# Reading a Nanobody Interface, One Swap at a Time

## The two chains

The target is a DUF2188 domain-containing protein, and the chain shown may be only one domain of it. DUF stands for "domain of unknown function".

Target sequence: MTEIHYGVVRVAGRWRLIGQGLNLDSYDSRKAATRAALRLTSFASGLGVPVDLHVQDENGGLRRKRISLGGRA

The binder is a nanobody, a single antibody domain that reaches its target mainly through three loops, CDR1, CDR2 and CDR3.

Starting binder sequence: QVQLQESGGGLVAAGGSLRLSCAASGNISRIAAMGWYRQAPGKERELVASILSFGFTHYADSVKGRFTISRDNAKNTVYLAMASLKPEDTAVYYCAASLDYSRNTFLENAGEVDYWGQGTQVTVSS

Predicted starting complex, target first:
């Protein structure tokens, strides 16, 4: 239950990276925001904390992916 | 399937406060957004507030600064703290949830809501 959640959502024409309810940064594209989110998930996963990454798709739906170290051995 | 169970409604004087709760149970792993709609007599349901699993919140302009939505992920429960209540806040308040992929990122489209609660009446007397 102690997993970390990051979100990438489009708000007012910009792509926001959200962590734990806080706006961490904003980007001109989903690709840039997602890349930044993946860097944060890699850091958290390296500490052994499960991460759920939520990315808004082109249709306004959220795609959810659980990130962990389990596949990296 | 998901069940949404609201509580906390009632009668309150203008200027007063209430806190609504909505507990989600069942197959909750795919819930992306939860929040509250309200429906006053003769009106369409309108979004009041929503919260995403990563903590992003959205509020209707009419409630900004007075209402606060929060989420307890461990309990899968969402709360709506309502302060400075006005007679125009009188409505049936419905808990709502959307799944991932539902084209309803911020719970903004009532037609894309996947699950509704039964509703709880909030009545604000002047």
């Amino acid at each position: 239950m102690t997993e970390i959640h990051y979100g990438v959502v489009r708000v007012a024409g910009r792509w926001r990276l959200i962590g734990q309810g806080l706006n961490l940064d904003s980007y001109d594209s989903r690709k840039a925001a997602t890349r930044a989110a993946l860097r944060l998930t890699s850091f958290a996963s390296g500490l052994g904390v499960p991460v759920d990454l939520h990315v808004q798709d082109e249709n306004g739906g959220l795609r959810r992916k659980r990130i962990s170290l389990g596949g990296r051995a | 399937q998901v069940q949404l169970q609201e509580s906390g409604g009632g009668l309150v004087a203008a200027g007063g406060s209430l806190r609504l709760s909505c507990a989600a149970s069942g197959n909750i792993s795919r819930i992306a957004a939860m929040g509250w709609y309200r429906q006053a007599p003769g009106k369409e349901r309108e979004l009041v507030a929503s919260i995403l699993s990563f903590g992003f919140t959205h509020y209707a302009d009419s409630v900004k600064g007075r209402f606060t939505i929060s989420r307890d992920n461990a309990k899968n429960t969402v709360y709506l703290a309502m302060a400075s209540l006005k007679p125009e806040d009188t409505a049936v308040y419905y808990c709502a949830a959307s799944l991932d992929y539902s084209r309803n990122t911020f719970l903004e489209n009532a037609g894309e809501v996947d699950y509704w609660g039964q509703g709880t009446q909030v009545t604000v007397s002047s």

Residues are numbered sequentially along each chain as shown, not by an antibody numbering scheme. Structures and binding effects alike are computed, the effects being judged from predicted complexes; nothing here is measured.

## The site on the target

The site lies mostly on the target's strands. Its greasy part is made by V9, V11, I18 and L62, with H5, Y6, G7 and H54 close by. Around this lie polar and charged groups: Q56, the arginines R63, R64 and R66, and the acids E3 and D52.

In the starting model, the binder's F54, in CDR2, has the widest reach. It packs against H5, Y6, G7, V9, I18, H54 and L62 of the target, and its backbone pairs with that of G21. Nearby in CDR2, F56 covers V11 and I18, L52 meets L62, and S53 hydrogen-bonds to H54. A32 of CDR1 also rests on L62. From CDR3, Y101 pairs backbone to backbone with L62 and packs on R63, R103 lies on N59, F106 meets V9, and T105 hydrogen-bonds to Q56 and to the backbone of G60.

This design is the first baseline. Each variant below is compared with the baseline of its moment.

## CDR loops over the strands

What should G55H + N104G do, with one swap in CDR2 and the other in CDR3?

The variant is expected to reduce affinity greatly, so the baseline stays. Before the swaps, the binder's G55 only grazes G21 of the target, and N104 only grazes G60. Afterwards the model cannot place the binder dependably, so no new contacts can be read. The bulk of histidine, where glycine had no side chain, may be hard to accommodate, but the two swaps came together and neither can be blamed alone.

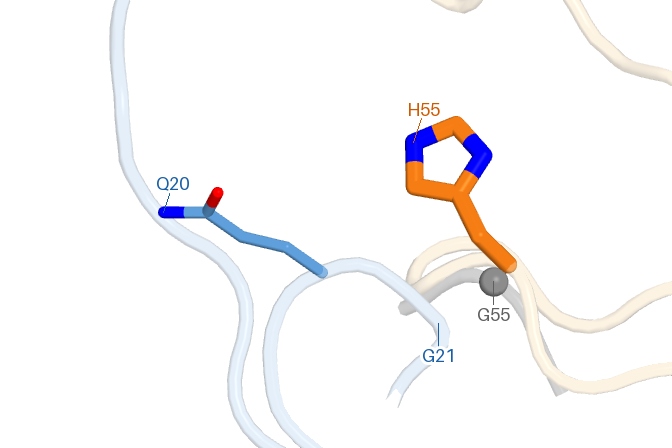
Close-up of G55H, laid onto the earlier design's pose, with the old side chain in gray, the new one in orange and target residues Q20 and G21 in blue. These views use one predicted model apiece and draw its polar contacts as dashes; some don't hold up in repeat predictions, and the text doesn't count them.

Next comes I31V + S53V + T105I, one swap in each CDR. Does the trio help or hurt?

It is expected to enhance affinity greatly, and it becomes the new baseline. Position 31 has no lasting contact with the target before or after. At 53, serine's hydrogen bond to H54 gives way to valine packing on H5 and H54. At 105, threonine's hydrogen bonds to Q56 and G60 are lost, while isoleucine packs on Q56, G61 and L62. The backbone pairing with L62 also passes from Y101 to D100. A likely reason is that greasy side chains suit this surface better than small polar ones, though the trial cannot say how much each swap contributes.

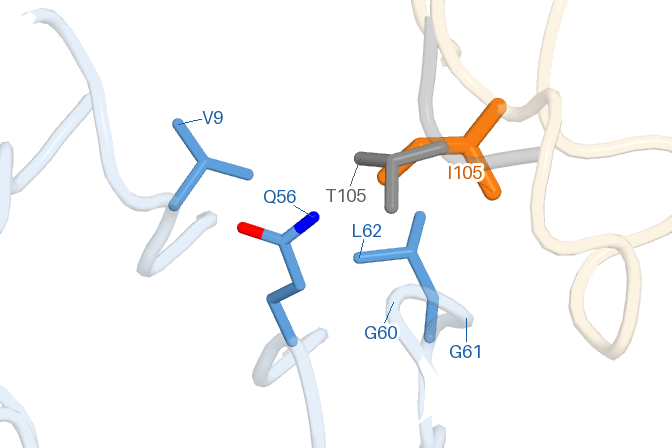
Close-up of T105I, with target residues V9, Q56, G60, G61 and L62.

## CDR2 positions 52, 54 and 56

L52 sits in CDR2, beside the greasy patch. What if it becomes tyrosine, as L52Y?

Affinity is expected to fall greatly, and the swap is not kept. The leucine has only slight contact with V9 and L62 of the target. With tyrosine there, the predicted placement is too uncertain to interpret. Perhaps the larger, more polar side chain does not fit where leucine did.

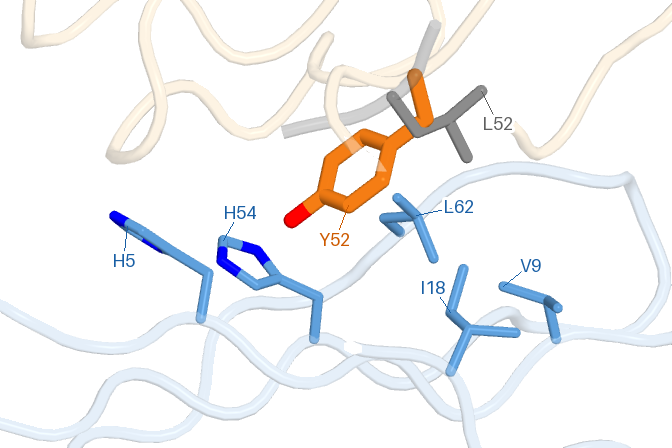
Close-up of L52Y, with target residues H5, V9, I18, H54 and L62.

Two positions past F54, F56 also faces the target. What does F56Y change?

This variant is expected to enhance affinity, and it is carried forward. The contacts hardly explain why: phenylalanine packs on V11 and I18, and so does tyrosine. The two rings are nearly the same size, and tyrosine adds a hydroxyl group, but no new bond to the target appears.

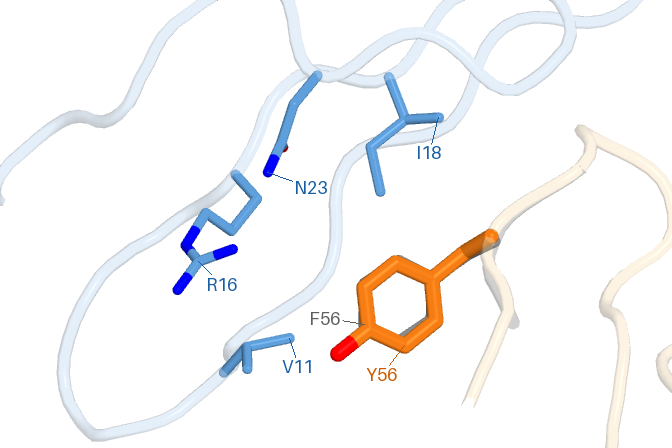
Close-up of F56Y, with target residues V11, R16, I18 and N23.

With tyrosine now in the baseline, how much does the ring itself matter? Y56S removes it.

The swap is expected to reduce affinity greatly, and the baseline keeps Y56. Tyrosine's packing on V11 and I18 shrinks to a light touch on I18 and G21. Serine is small and polar, so it probably leaves the greasy surface uncovered.

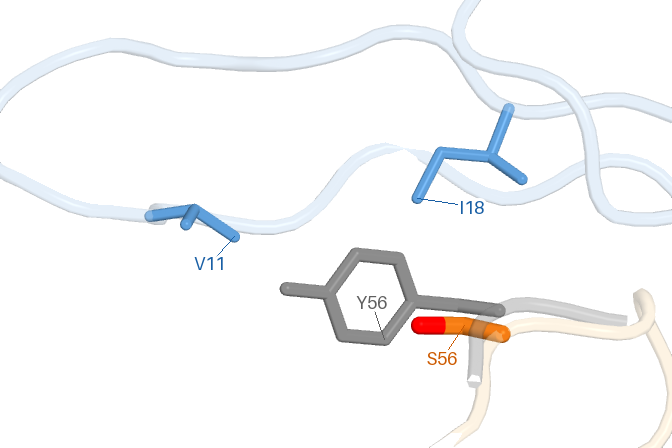
Close-up of Y56S, with target residues V11 and I18.

F54 has the broadest contact of any binder residue. Can leucine, also greasy but without a ring, stand in for it in F54L?

F54L is expected to reduce affinity greatly, so phenylalanine stays. In the baseline, F54 packs on H5, Y6, G7, V9, I18, H54 and L62, and its backbone pairs with G21. The leucine variant has no dependable placement to compare. The smaller side chain probably cannot fill the space that the phenylalanine ring does.

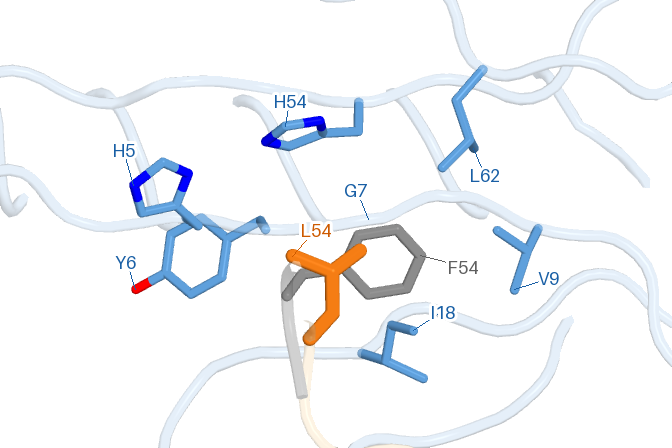
Close-up of F54L, with target residues H5, Y6, G7, V9, I18, H54 and L62.

## CDR3, from position 99 to position 106

Attention turns to CDR3 with D100Y + S102H + F106D. What is the net effect of a new ring at 100, another at 102 and an acid at 106?

The variant is expected to reduce affinity greatly, and the baseline is unchanged. Y100 hydrogen-bonds to H54 and packs on H54, L62 and R64 of the target, but D100's backbone pairing with L62 is gone. H102 makes only glancing contacts, as S102 did. F106 had packed on V9 and V11, while D106 holds on to nothing. An acid is a poor match for two valines, which may account for part of the loss, but the trio does not separate the effects.

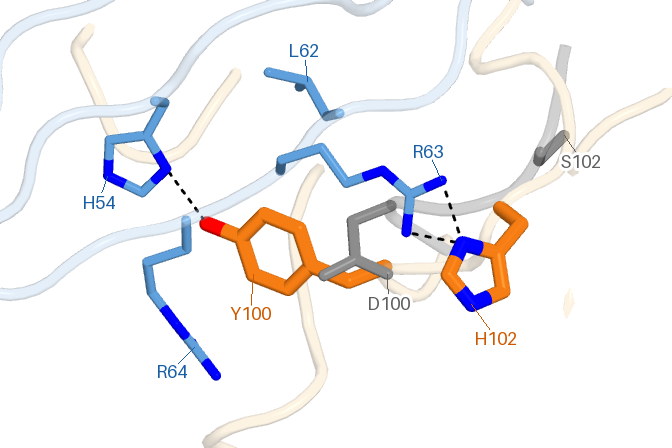
Close-up of D100Y and S102H, with target residues H54, L62, R63 and R64.

Now consider D100P + S102D + I105L, which touches two of the same positions. Does this set fare differently?

It too is expected to reduce affinity greatly, and it is dropped. L105 packs on Q56 and L62 just as I105 did. P100, however, only brushes G61 and L62, without the aspartate's backbone pairing to L62. D102 loses even the slight contact S102 had with G60 and G61. The lost pairing is the clearest change and a plausible reason, but it cannot be isolated here.

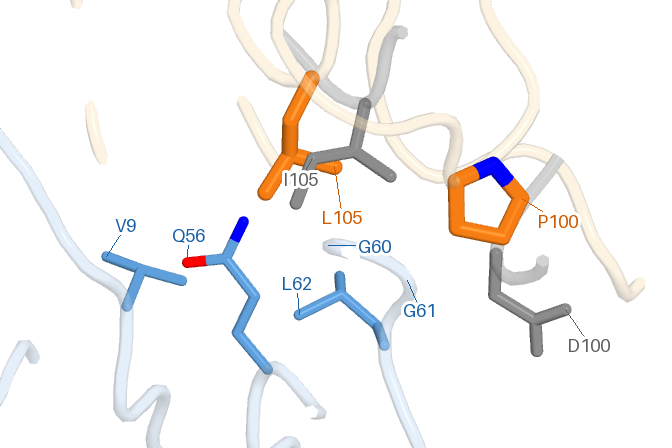
Close-up of I105L and D100P, with target residues V9, Q56, G60, G61 and L62.

At the start of this loop, L99 can be tested alone. What does L99P do?

It is expected to leave affinity about the same, so the baseline is kept. Neither leucine nor proline has a lasting contact with the target, which fits the small effect.

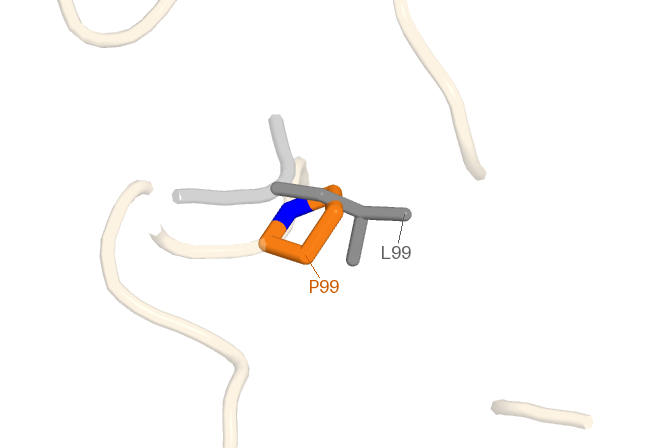
Close-up of L99P, with no target residue close enough to be drawn.

What happens at position 100 when nothing else is altered? D100F puts a large aromatic ring there.

The swap is expected to reduce affinity greatly, and D100 remains. Yet the contacts look richer: F100 packs on H54, L62 and R64 of the target, and the binder's Y101 now packs on R63. What disappears is D100's backbone pairing with L62. Losing the acid's negative charge in an arginine-rich area may outweigh the added packing.

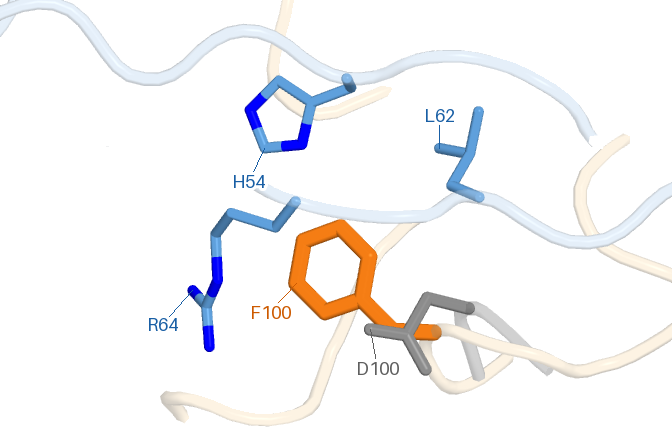
Close-up of D100F, with target residues H54, L62 and R64.

Could a change in CDR2 alter that picture? V53H + D100F pairs the same CDR3 swap with a histidine at 53.

The pair is expected to reduce affinity greatly, leaving the baseline as it was. F100 makes the same contacts as before, and Y101 again packs on R63. V53's packing on H5 and H54 weakens to light contact between H53 and H5, H54 and R64, while F54 loses Y6 and V9. Since D100F is costly by itself, this variant does not reveal what V53H does alone.

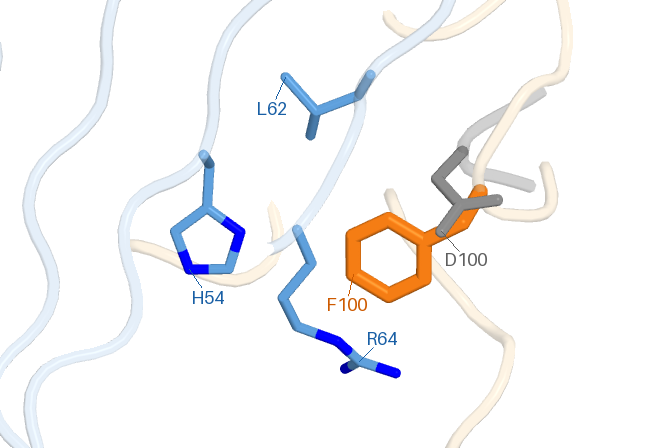
Close-up of D100F from the variant V53H + D100F, with target residues H54, L62 and R64.

D100T + I105R replaces the acid with a small polar residue and the isoleucine with a positive charge. What follows?

Affinity is expected to drop greatly, and neither swap is adopted. The whole binder shifts on the target. T100 and R105 both lack lasting contacts, so the pairing with L62 and the packing of I105 on Q56 and L62 are lost. Y101 gains a hydrogen bond to H54 and packing on L62, while F106 loses V9. A charged arginine is a poor substitute for isoleucine against greasy L62, which may contribute, though the swaps are not separated.

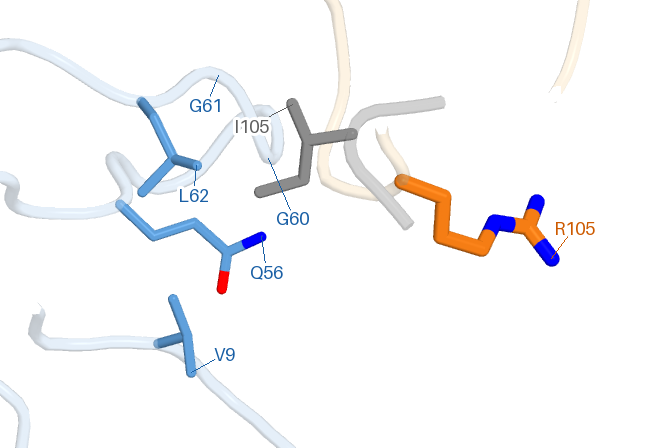
Close-up of I105R, with target residues V9, Q56, G60, G61 and L62.

## CDR2 and CDR3 side by side

Y56H + R103K + F106V spans both loops. Are these milder replacements tolerated?

The variant is expected to reduce affinity greatly, so all three original residues stay. In the baseline, Y56 packs on V11 and I18, F106 packs on V9 and V11, and R103 lightly touches N59. The new complex is not predicted clearly enough to show what replaces these contacts. Two large aromatic side chains become smaller ones, a possible reason, but the share of each swap is unknown.

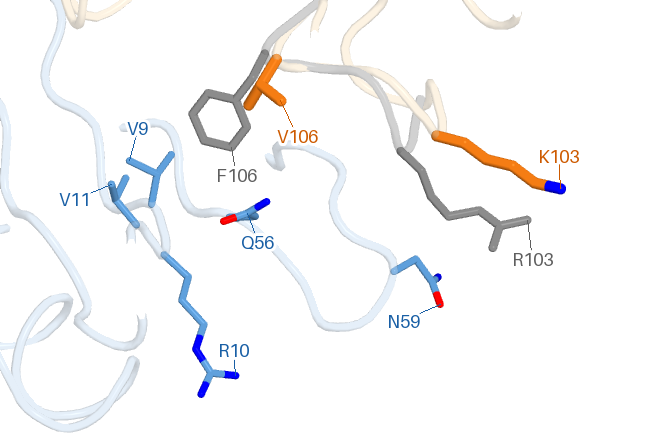
Close-up of F106V and R103K, laid onto the earlier design's pose, with target residues V9, R10, V11, Q56 and N59.

Another trio, V53H + F54W + Y101Q, changes two neighbors in CDR2 and one residue in CDR3. Does it hold the site?

It is expected to reduce affinity greatly and is set aside. The baseline has V53 on H5 and H54, F54 across the greasy patch, and Y101 just reaching G61. None of the replacements can be assigned trustworthy contacts. Disturbing F54's broad packing could be enough to explain the result, but the other two swaps cloud the answer.

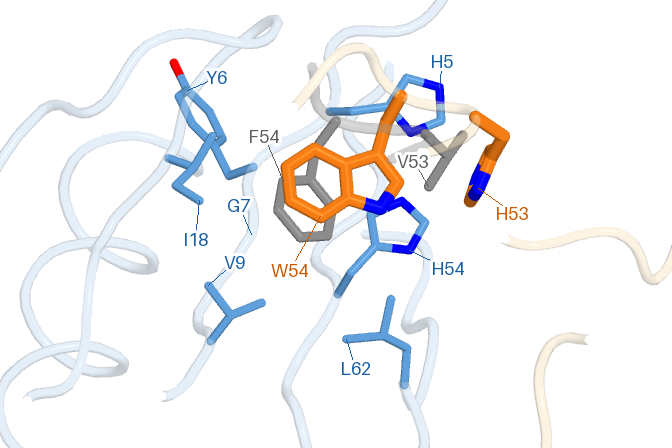
Close-up of F54W and V53H, with target residues H5, Y6, G7, V9, I18, H54 and L62.

## The tip and base of CDR3

R103 lies near N59 at the edge of the site. What does R103W bring?

This swap is expected to reduce affinity, and arginine is retained. Contact actually increases: R103 barely reaches N59, whereas W103 packs on it. A large, mostly greasy ring against a polar asparagine is probably a poor match, so more contact need not mean better binding.

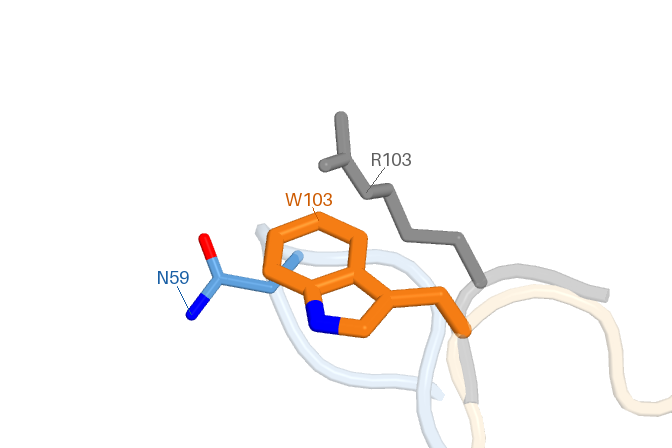
Close-up of R103W, with target residue N59.

L99P returns, this time with a partner, in L99P + S102K. Does the company matter?

The pair is expected to enhance affinity, and it becomes the new baseline. P99's backbone now hydrogen-bonds to R64 of the target, a contact absent when L99P was tried alone. K102 has no lasting contact, and S102 had only grazed G60 and G61. Because L99P alone changed little, the gain appears to need S102K, either for its own effect or in combination. The contacts do not show how lysine helps.

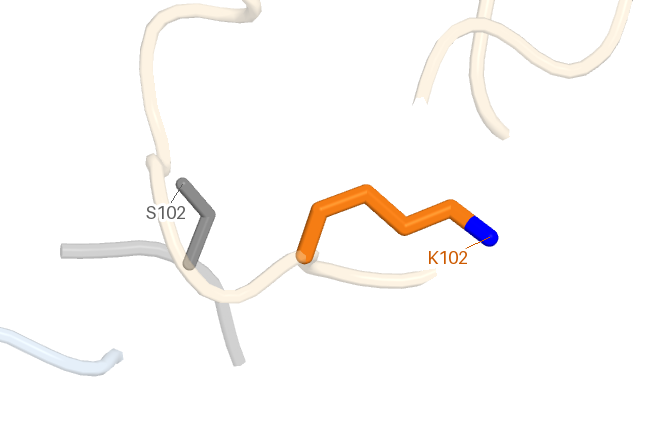
Close-up of S102K, with no target residue close enough to be drawn.

## CDR1 position 30

R30, in CDR1, faces the charged side of the site. What if its charge is removed with R30Q?

The variant is expected to reduce affinity, so R30 is kept. The arginine packs on E3, forms a salt bridge with D52, and hydrogen-bonds through its backbone to R64. It also sits near R66, whose like charge should be unfavorable. Q30 keeps no lasting contact. Glutamine is uncharged and cannot replace the salt bridge, a likely reason for the loss.

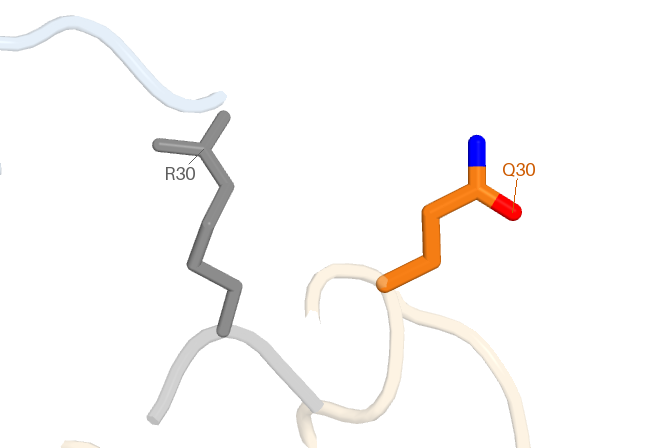
Close-up of R30Q, with the old binder laid onto the new pose and no target residue close enough to be drawn.

## CDR2 and CDR3 around H54 and L62

In the current baseline, what comes of F54R + D100N + Y101D, which alters charge at all three positions?

It is expected to reduce affinity greatly, and the baseline holds. F54 still covers the greasy patch there, D100 forms a salt bridge with R64, and Y101 hydrogen-bonds to H54 while packing on H54 and L62. The variant's own placement is too doubtful to read. Putting arginine's charge in a greasy site and removing D100's charge beside R64 are both plausible problems, but the trial does not rank them.

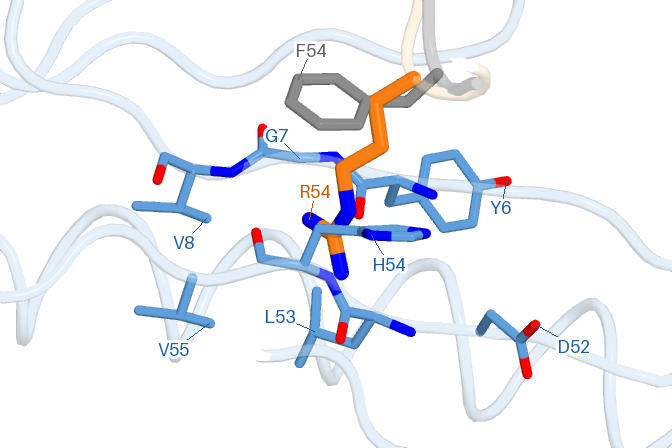
Close-up of F54R, laid onto the earlier design's pose, with target residues Y6, G7, V8, D52, L53, H54 and V55.

Finally, F54W tests position 54 alone. Can a larger aromatic ring take phenylalanine's place?

F54W is expected to reduce affinity greatly, and F54 stays. The baseline phenylalanine packs on H5, Y6, G7, V9, I18, H54 and L62, while the tryptophan variant has no dependable placement. Tryptophan is aromatic too, so its extra size is the likelier difficulty.

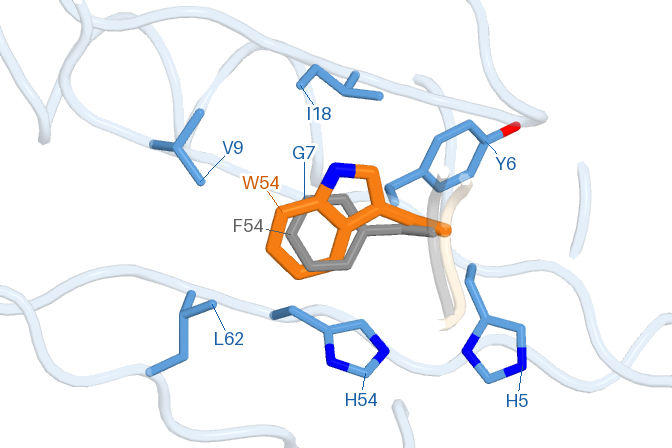
Close-up of F54W, laid onto the earlier design's pose, with target residues H5, Y6, G7, V9, I18, H54 and L62.

## The finished interface

The best design is the baseline set by L99P + S102K. Relative to the start, it carries I31V, S53V, F56Y, L99P, S102K and T105I, and it is expected to enhance affinity greatly.

Final binder sequence: QVQLQESGGGLVAAGGSLRLSCAASGNISRVAAMGWYRQAPGKERELVASILVFGYTHYADSVKGRFTISRDNAKNTVYLAMASLKPEDTAVYYCAASPDYKRNIFLENAGEVDYWGQGTQVTVSS

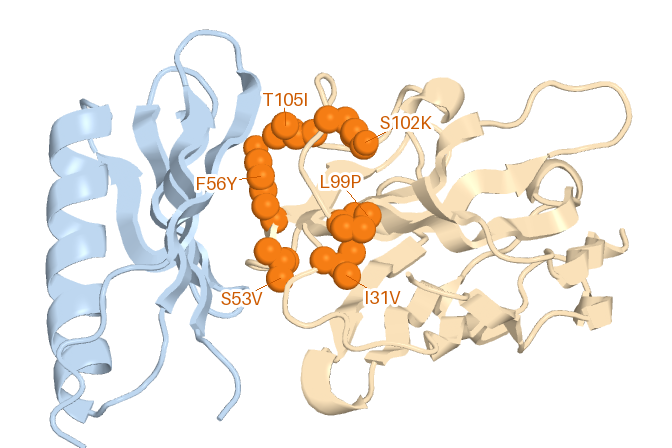
The whole final complex, with the target in pale blue, the binder in pale orange, and the side chains that differ from the start as orange spheres.

## What this target wants from a binder

The predictions favor a greasy, aromatic center. Position 54 carries the broadest contact and wants phenylalanine: leucine and tryptophan each do much worse alone, which suggests that both ring and size matter. Position 56 also wants an aromatic residue. Tyrosine is preferred to phenylalanine, and serine is a poor choice. Leucine at 52 is favored over tyrosine.

Around that center, valine at 53 and isoleucine at 105 fit the same pattern, but their gain was shared with I31V. Histidine at 53 and arginine at 105 appeared only in losing combinations, so their separate costs remain uncertain. The same caution applies to replacing F106.

Charge matters at the rim. Position 30 wants arginine, near E3 and D52. Position 100 wants aspartate, near R64: phenylalanine fails there alone, and tyrosine, proline, threonine and asparagine all appear in losing groups. Y101 is best kept for its contacts with H54 and L62, although its replacements were never tested alone. Proline at 99 with lysine at 102 is a favorable pair, for reasons only partly visible.

The predictions advise against shrinking or enlarging the ring at 54, removing the ring at 56, or trading the charges at 30 and 100 for extra packing. D100F and R103W make the general point: a swap can add contacts and still be expected to weaken binding.